The target is an HTH hxlR-type domain-containing protein from Bacteroidota, a member of a family of helix-turn-helix DNA-binding proteins. The site is a mostly helical surface that also takes in a short loop and the C-terminal end of the chain. The binder is a nanobody (VHH).

Target sequence: MTERKTSSTNYRNQSFLEEKCSLNELLDLVSKRWFSDVLFCIQEGNNRFKLIKDDLKYISDTILSDRLKLLERYGLITRTDFDEIPPKVEYSLTDKGEELSGLLGQMCDFSDTLMAKIDTRAKAAALNT

Starting nanobody: EVQLVESGGGLVQPGGSLRLSCAASGFTLRRGRSSWVRQAPGKGLEWIGRINILGYTLYNPSLKSLVTISRDNSKNTLYLQMNSLRAEDTATYYCATRKYSGRLRPREEYWGQGTTVTVSS

Modelled complex:
Amino acid sequence: MTERKTSSTNYRNQSFLEEKCSLNELLDLVSKRWFSDVLFCIQEGNNRFKLIKDDLKYISDTILSDRLKLLERYGLITRTDFDEIPPKVEYSLTDKGEELSGLLGQMCDFSDTLMAKIDTRAKAAALNT
Amino acid sequence: EVQLVESGGGLVQPGGSLRLSCAASGFTLRRGRSSWVRQAPGKGLEWIGRINILGYTLYNPSLKSLVTISRDNSKNTLYLQMNSLRAEDTATYYCATRKYSGRLRPREEYWGQGTTVTVSS
């Protein structure tokens, strides 16, 4: 007798998929360089290519273009072309994009708590400006 | 340009209550993490609590039963409700807000100039 009760191919395939695919794929996605930075940048209202690039400072055009295409492919942003001269294209979060940015923000908040790395000297310096 | 302006401070009697406000411009508070921090005369900064983009709050355990942080997204304003005030709550109260960043974007944090609360009998 097998412990997994793998008497049917359908049962084995579903168990394997449920155990390994969904979380790993999400983690691989959000861990790509600049991915979360671009997402947060758009969430904040930087809704055009140049605005995003200026906010992120060191991102290359190729990487930014790739991240925007990736975000659009996963349904996390929408791209709106206004058919203007000069061209005007805007990016905005979908409902799923807003949900993911919230989850990532919670992870950031948790990480800060876990690491206990709030520097009180840096906060004091900011207050004296 | 991001600006945070605190208000609502003043003189209050021990045992009283007070609500502080922090009006933001140049940044939408719902899209970041916002905090209240205070500094008593001659002392260091004391973190009070924060509210994140989902509206979840976290408080300094020593102040947890005495304070409530809320955000009105339509007014882009952060609030600090304080109850059962005592003399040691006399301080300058600051709001701060932070953009969320991944690993590569520079961290940016903005602070108001503060509002003074004096608790005196």
């Amino acid at each position: 007798m097998t412990e997994r009760k793998t008497s049917s191919t359908n049962y084995r395939n579903q168990s394997f998929l449920e155990e390994k695919c969904s979380l790993n794929e999400l983690l691989d996605l959000v861990s790509k360089r600049w991915f979360s930075d671009v997402l947060f940048c758009i969430q904040e209202g930087n809704n055009r290519f140049k605005l995003i690039k200026d906010d992120l400072k060191y991102i290359s055009d190729t990487i930014l273009s790739d991240r925007l295409k990736l975000l659009e492919r996963y349904g996390l942003i929408t791209r709106t072309d206004f058919d203007e001269i000069p061209p005007k294209v805007e990016y905005s979060l979908t409902d799923k994009g807003e949900e993911l940015s919230g989850l990532l923000g919670q992870m950031c908040d948790f990480s800060d708590t876990l690491m206990a790395k709030i520097d009180t000297r840096a906060k004091a310096a900011a207050l004296n400006t | 340009e991001v600006q945070l302006v605190e208000s609502g401070g003043g003189l209050v009697q021990p045992g009283g209550s007070l609500r502080l406000s922090c009006a933001a411009s140049g940044f939408t508070l719902r899209r970041g993490r916002s905090s209240w921090v205070r500094q008593a005369p001659g002392k260091g900064l004391e973190w009070i609590g924060r509210i994140n983009i989902l509206g979840y709050t976290l408080y300094n355990p020593s102040l947890k039963s005495l304070v409530t942080i809320s955000r009105d997204n339509s007014k882009n304003t952060l609030y600090l409700q304080m109850n059962s005030l005592r003399a040691e709550d006399t301080a300058t109260y600051y709001c701060a807000t932070r953009k969320y960043s991944g690993r590569l974007r520079p961290r940016e944090e903005y602070w108001g100039q503060g509002t003074t609360v004096t608790v005196s009998s």

All structures and binding effects described here are computed, and none has been measured. Residues are numbered sequentially along each chain, not by an antibody scheme. Each variant is made from and compared with the reference, the best design so far. At first this is the starting nanobody, which the model cannot place on the target with confidence.

R30H, in CDR1, leaves predicted binding about the same. With either arginine or histidine here the nanobody has no reliable placement, so there are no contacts to interpret. The reference stays.

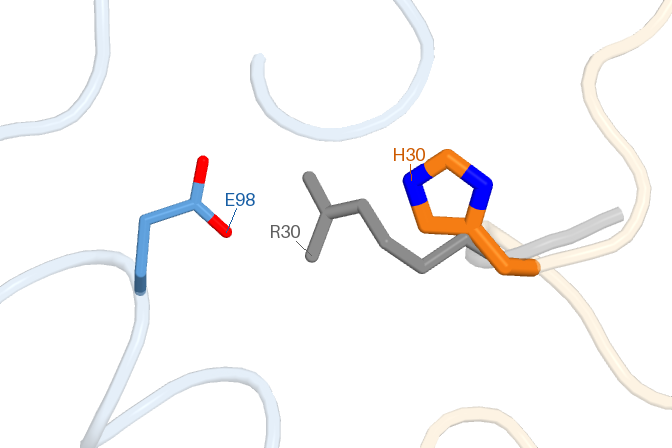
R30H is shown with target Glu98, with the old side chain in gray, the new one in orange and the target in blue. Each close-up shows one of several predicted models, with close polar atoms joined by dashes; the description keeps to bonds found in a majority of the models.

S101R, in CDR3, is predicted to strengthen binding greatly. The nanobody now takes a defined position, with its Arg101 in a salt bridge to target Glu44. A long, positive side chain can pair with this carboxylate as serine cannot, which plausibly anchors the loop. This variant becomes the reference.

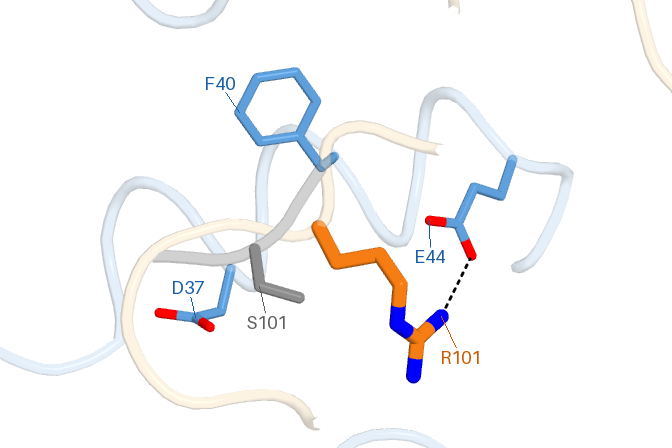
S101R is shown with target Asp37, Phe40 and Glu44.

I53L, in CDR2, is computed to be favorable. Both isomers lie against target Gly102 and Gly105, where the absence of side chains leaves the helix surface exposed. The partners are the same, so they do not explain the gain, though leucine, which branches farther from the backbone, may fit this patch better. Leu53 joins Arg101 in the reference.

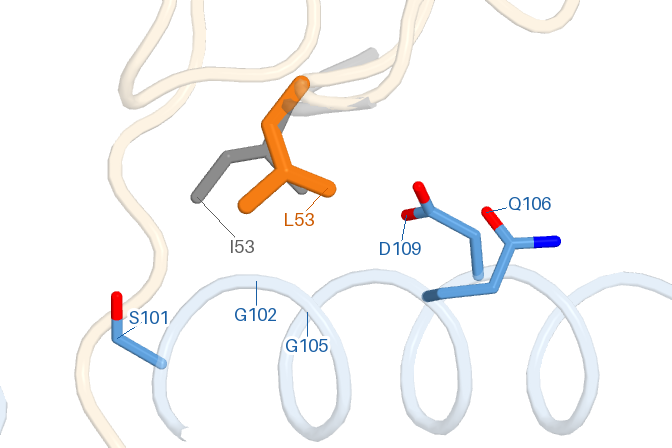
I53L is shown with target Ser101, Gly102, Gly105, Gln106 and Asp109.

Y56W+R103K is much less likely to bind, by the model. In CDR2, Trp56 rests on target Gln106 as the tyrosine does. In CDR3, Arg103 hydrogen-bonds to the backbone of target Ser31 and, through its own backbone, to target Asp37. Lys103 loses the Ser31 bond and makes backbone bonds to target Ser36 and Asp37, while binder Lys99 comes against target Glu44. These modest changes do not explain so large a drop, and neither mutation can be blamed alone. Both are discarded.

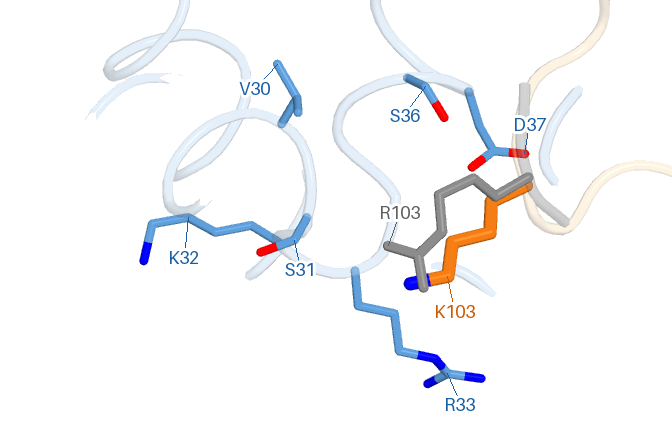
R103K is shown with target Ser31, Ser36, Asp37 and their neighbors.

R101Y+R103K is predicted to weaken binding sharply. Tyr101 gives up the salt bridge to target Glu44 and only grazes target Asp37, Phe40 and Cys108. Lys103 trades the arginine's hydrogen bonds for a faint contact with Asp37. The nanobody shifts, and its Leu104 no longer lies against Asp37. New links from binder Lys99 to Glu44 and from the backbone of binder Gly102 to Asp37 apparently do not compensate. The reference is unchanged.

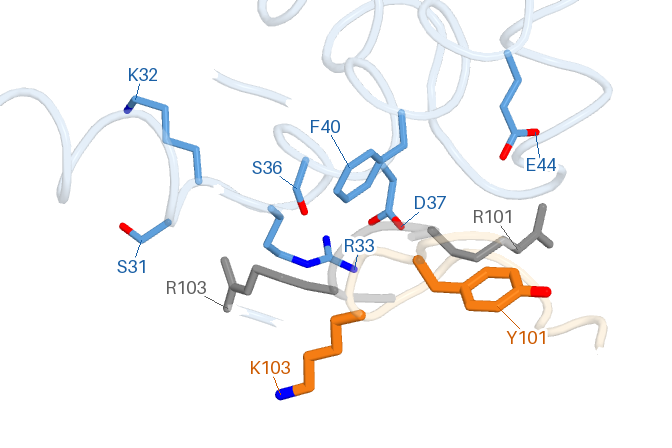
R101Y+R103K is shown with target residues including Ser31, Asp37, Phe40 and Glu44.

L104G, in CDR3, is computed to be strongly unfavorable. The binder's leucine nestles against target Arg33, Trp34 and Asp37, whereas glycine keeps only the backbone hydrogen bond to Asp37. The nanobody moves, picking up contacts through its Phe27, Trp47 and Lys99 but losing those of its Leu53 with target Gly102 and its Arg105 with target Cys41. Lost nonpolar surface and a floppier loop are likely causes. Leu104 stays.

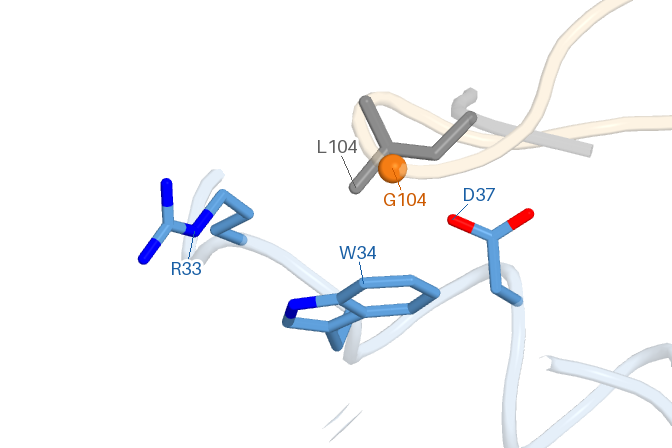
L104G is shown with target Arg33, Trp34 and Asp37.

R103F+E109I, both in CDR3, makes the nanobody more likely to bind, by the model. Phe103 gives up the bond to target Ser31, but lies against target Ser36 and hydrogen-bonds through its backbone to target Ser36 and Asp37. Binder Glu109 has no steady partner, and Ile109 only brushes target Thr129.

The nanobody also settles differently at the target's C-terminal end. Its Arg33 and Ser35 bond to the backbones of target Leu127 and Thr129, respectively, and its framework Trp47 meets target Asn128. The ring's packing may help, as may removing a negative charge near an acidic site, but the two effects cannot be separated. Both mutations enter the reference.

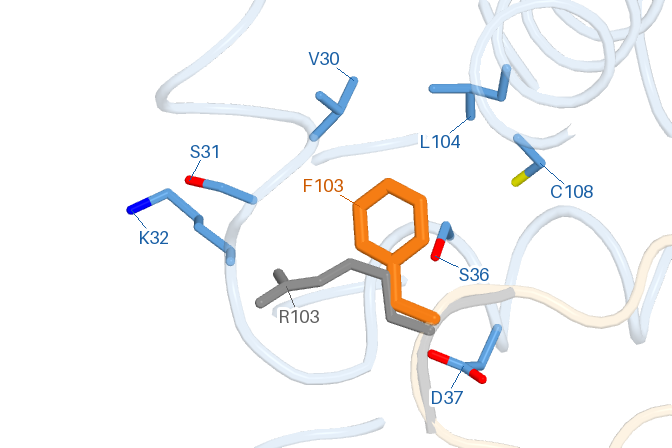
R103F is shown with target residues including Ser31, Ser36, Asp37, Leu104 and Cys108.

R31N, in CDR1, is computed to be roughly neutral. Arg31 touches target Gln43, bonds to its backbone and forms a salt bridge with target Glu98. Asn31 still touches and hydrogen-bonds to Gln43 but lacks the bridge. Packing of binder Asn52 on target Asp109 and of binder Arg105 on target Cys41 also lapses. The Glu98 bridge thus appears dispensable, though with no gain the reference keeps Arg31.

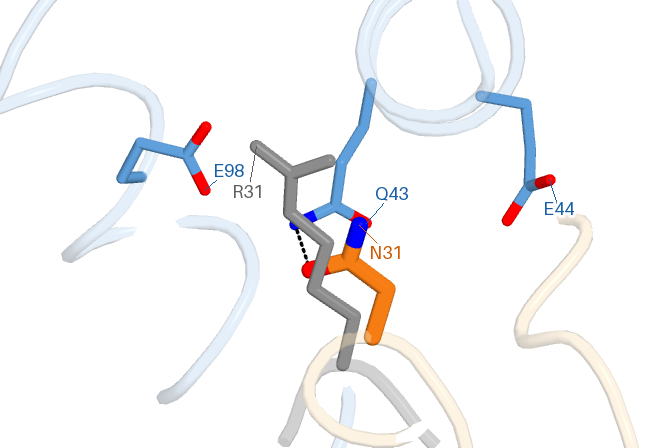
R31N is shown with target Gln43, Glu44 and Glu98.

With L53I+R101Y, binding is predicted to weaken greatly. Ile53 only skims target Gln43, Ser101 and Gly102, where leucine sits firmly on the two glycines. Tyr101 replaces the salt bridge with glancing contacts to target Phe40, Glu44 and Cys108, and contacts around the target's C-terminal end rearrange. Each mutation removes a residue that brought an earlier gain, so both may contribute. Neither is kept.

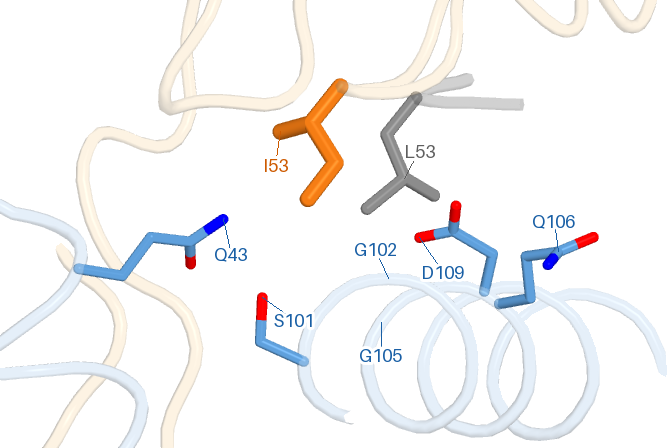
L53I is shown with target residues including Gln43, Ser101, Gly102 and Gly105.

R101Y alone is much less likely to bind, by the model. The bridge to target Glu44 again disappears, and the ring makes only marginal contact with target Asp37, Phe40 and Cys108. Binder Arg98 gains a salt bridge to target Asp112 but loses a hydrogen bond to target Thr129, and binder Arg50 lets go of the backbone of target Leu127. This mutation is therefore enough for a large loss, probably because a neutral ring cannot supply the charge pairing. Arg101 stays.

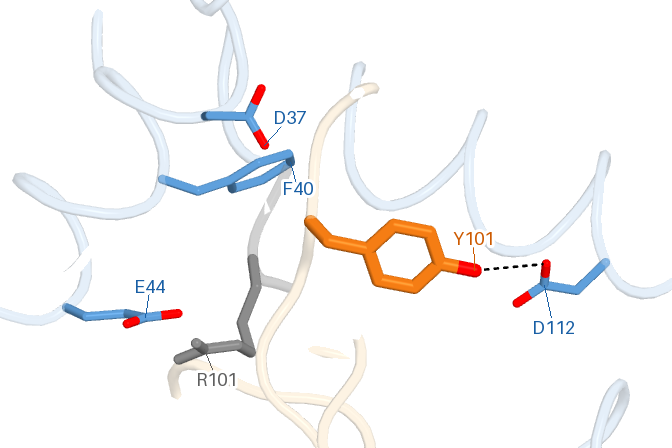
R101Y is shown with target Asp37, Phe40, Glu44 and Asp112.

R101G+R107K is computed to be unfavorable. Both CDR3 positions lose salt bridges: Gly101 cannot reach target Glu44, and Lys107, unlike the arginine paired with target Asp112, finds no steady partner. Binder Lys99 takes up a bridge to Glu44. That alone does not explain why the drop is milder than with tyrosine, since the same bridge forms in R101Y+R103K. The reference keeps both arginines.

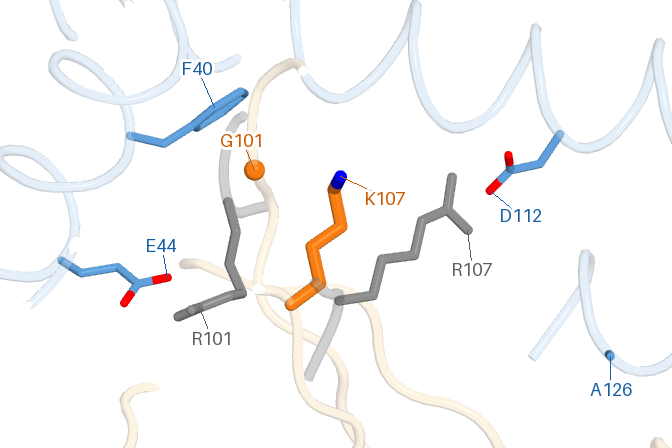
R101G+R107K is shown with target Phe40, Glu44, Asp112 and Ala126.

R98K, near the start of CDR3, is about as likely to bind as the reference, by the model. Like arginine, lysine bonds to the backbone of target Ala126 and both touches and hydrogen-bonds to target Thr129. Only the bond to the Thr129 backbone is lost. Either long, basic side chain seems to serve, and Arg98 remains.

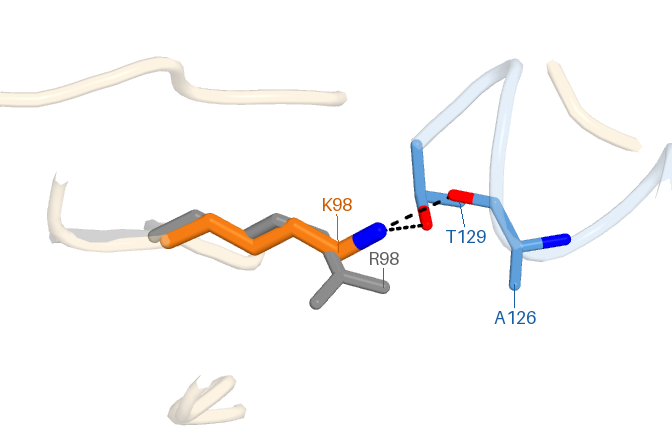
R98K is shown with target Ala126 and Thr129.

For S35N, in CDR1, predicted binding is essentially unchanged. Both small polar residues hydrogen-bond to the backbone of target Thr129. Asparagine also leans on that residue, with no evident benefit, so the reference retains Ser35.

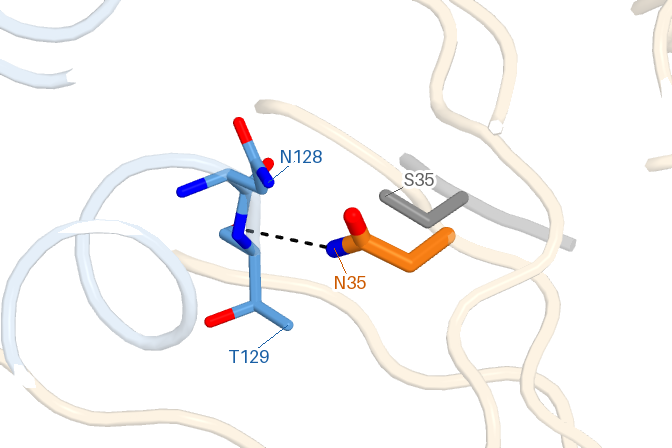
S35N is shown with target Asn128 and Thr129.

L104F is predicted to weaken binding. Phenylalanine meets target Arg33, Trp34 and Asp37 just as leucine does, and keeps the backbone bond to Asp37. The contacts leave the loss unexplained, though a larger, flat ring may fit this spot less well. The mutation is dropped.

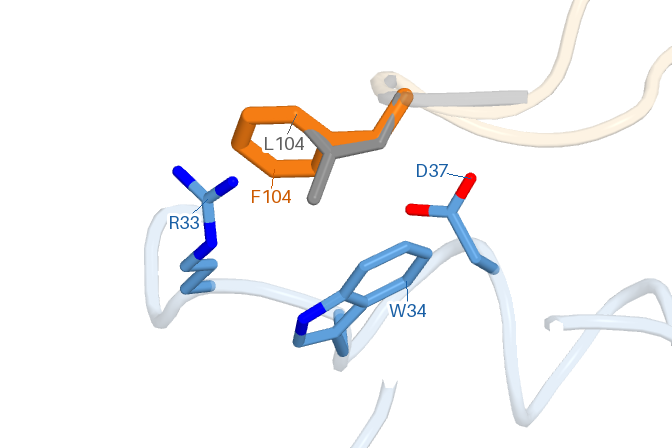
L104F is shown with target Arg33, Trp34 and Asp37.

N52R, in CDR2, is computed to be highly unfavorable. Asn52 hydrogen-bonds to target Gln106 and Asp109, while arginine hardly engages either. Despite some new packing elsewhere, binder Arg33 loses its salt bridge to target Asp112, and binder Arg50 loses its bonds to target Thr113 and the Asn128 backbone. Arginine seems too long for this close polar fit, even with an acidic partner nearby. Asn52 stays.

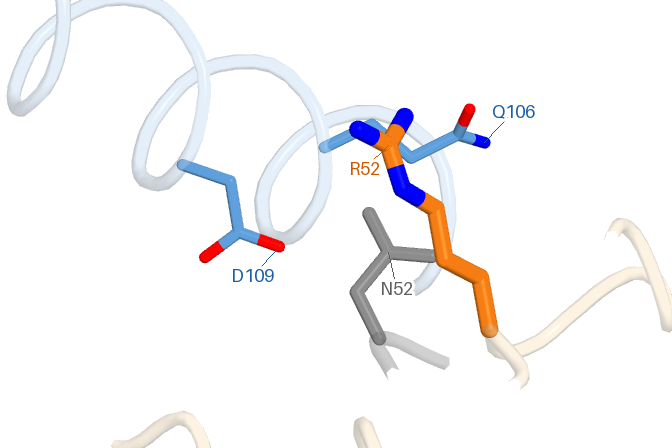
N52R is shown with target Gln106 and Asp109.

F103H makes the nanobody less likely to bind, by the model. Histidine preserves the backbone bonds to target Ser36 and Asp37 but not the packing against Ser36. Binder Asn52 and Arg98 also lose their packing on target Asp109 and Thr129, respectively. The smaller, more polar ring probably fills this space less well, and Phe103 is retained.

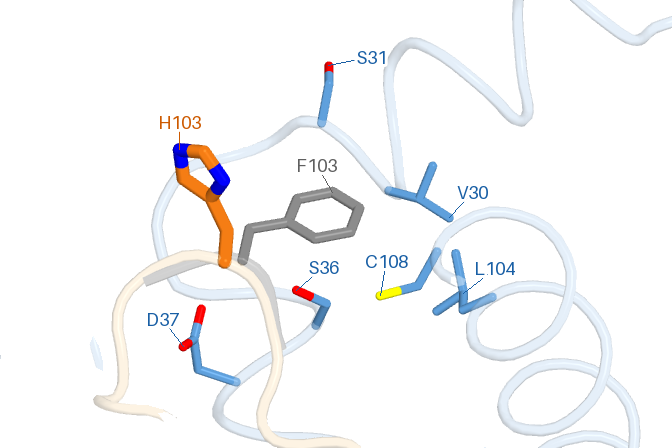
F103H is shown with target Val30, Ser31, Ser36, Asp37, Leu104 and Cys108.

The best design overall carries I53L+S101R+R103F+E109I. It has a confidently modelled interface and is predicted to bind far better than the starting nanobody.

Final sequence: EVQLVESGGGLVQPGGSLRLSCAASGFTLRRGRSSWVRQAPGKGLEWIGRINLLGYTLYNPSLKSLVTISRDNSKNTLYLQMNSLRAEDTATYYCATRKYRGFLRPREIYWGQGTTVTVSS

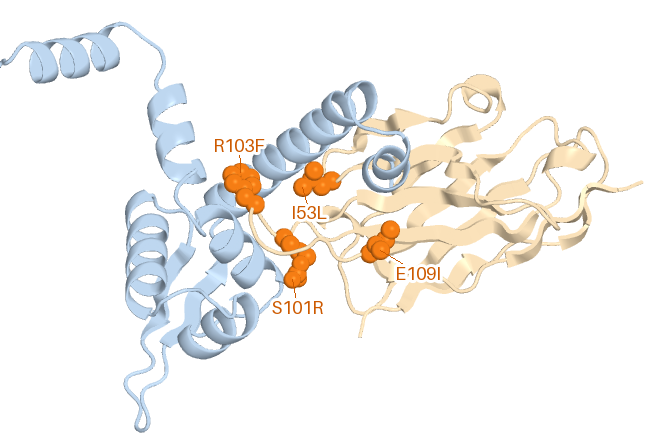
The final complex is shown with the target in pale blue, the binder in pale orange and the side chains that differ from the start as orange spheres.

For this target, the predictions favor a binder that places positive charges precisely against an acidic surface and adds well-fitted nonpolar side chains. CDR3 carries much of the interface. Its Arg101, paired with target Glu44, is the clearest preference, while its Arg105 bridges to target Glu44 and Asp55 and its Arg107 to target Asp112. The backbone of binder residues 103 to 105 holds target Asp37, and binder Tyr100 lies against target Phe40 and Cys108. Among the variants tried, the model prefers leucine at binder position 104 and phenylalanine at 103, accompanied by Ile109, whose own contribution is unknown.

In CDR2, the predictions favor leucine at 53 over the target's two glycines and a short, polar asparagine at 52 for target Gln106 and Asp109. Binder Arg33, Ser35, Trp47, Arg50 and Arg98 hold the target's C-terminal end. There is some latitude, with the binder tolerating asparagine at 31 or 35 and lysine at 98. The changes to avoid, by the model, are loss of Arg101, glycine or phenylalanine at 104, histidine at 103 and arginine at 52. Lysine at 103 is also suspect, although it appears only alongside other mutations.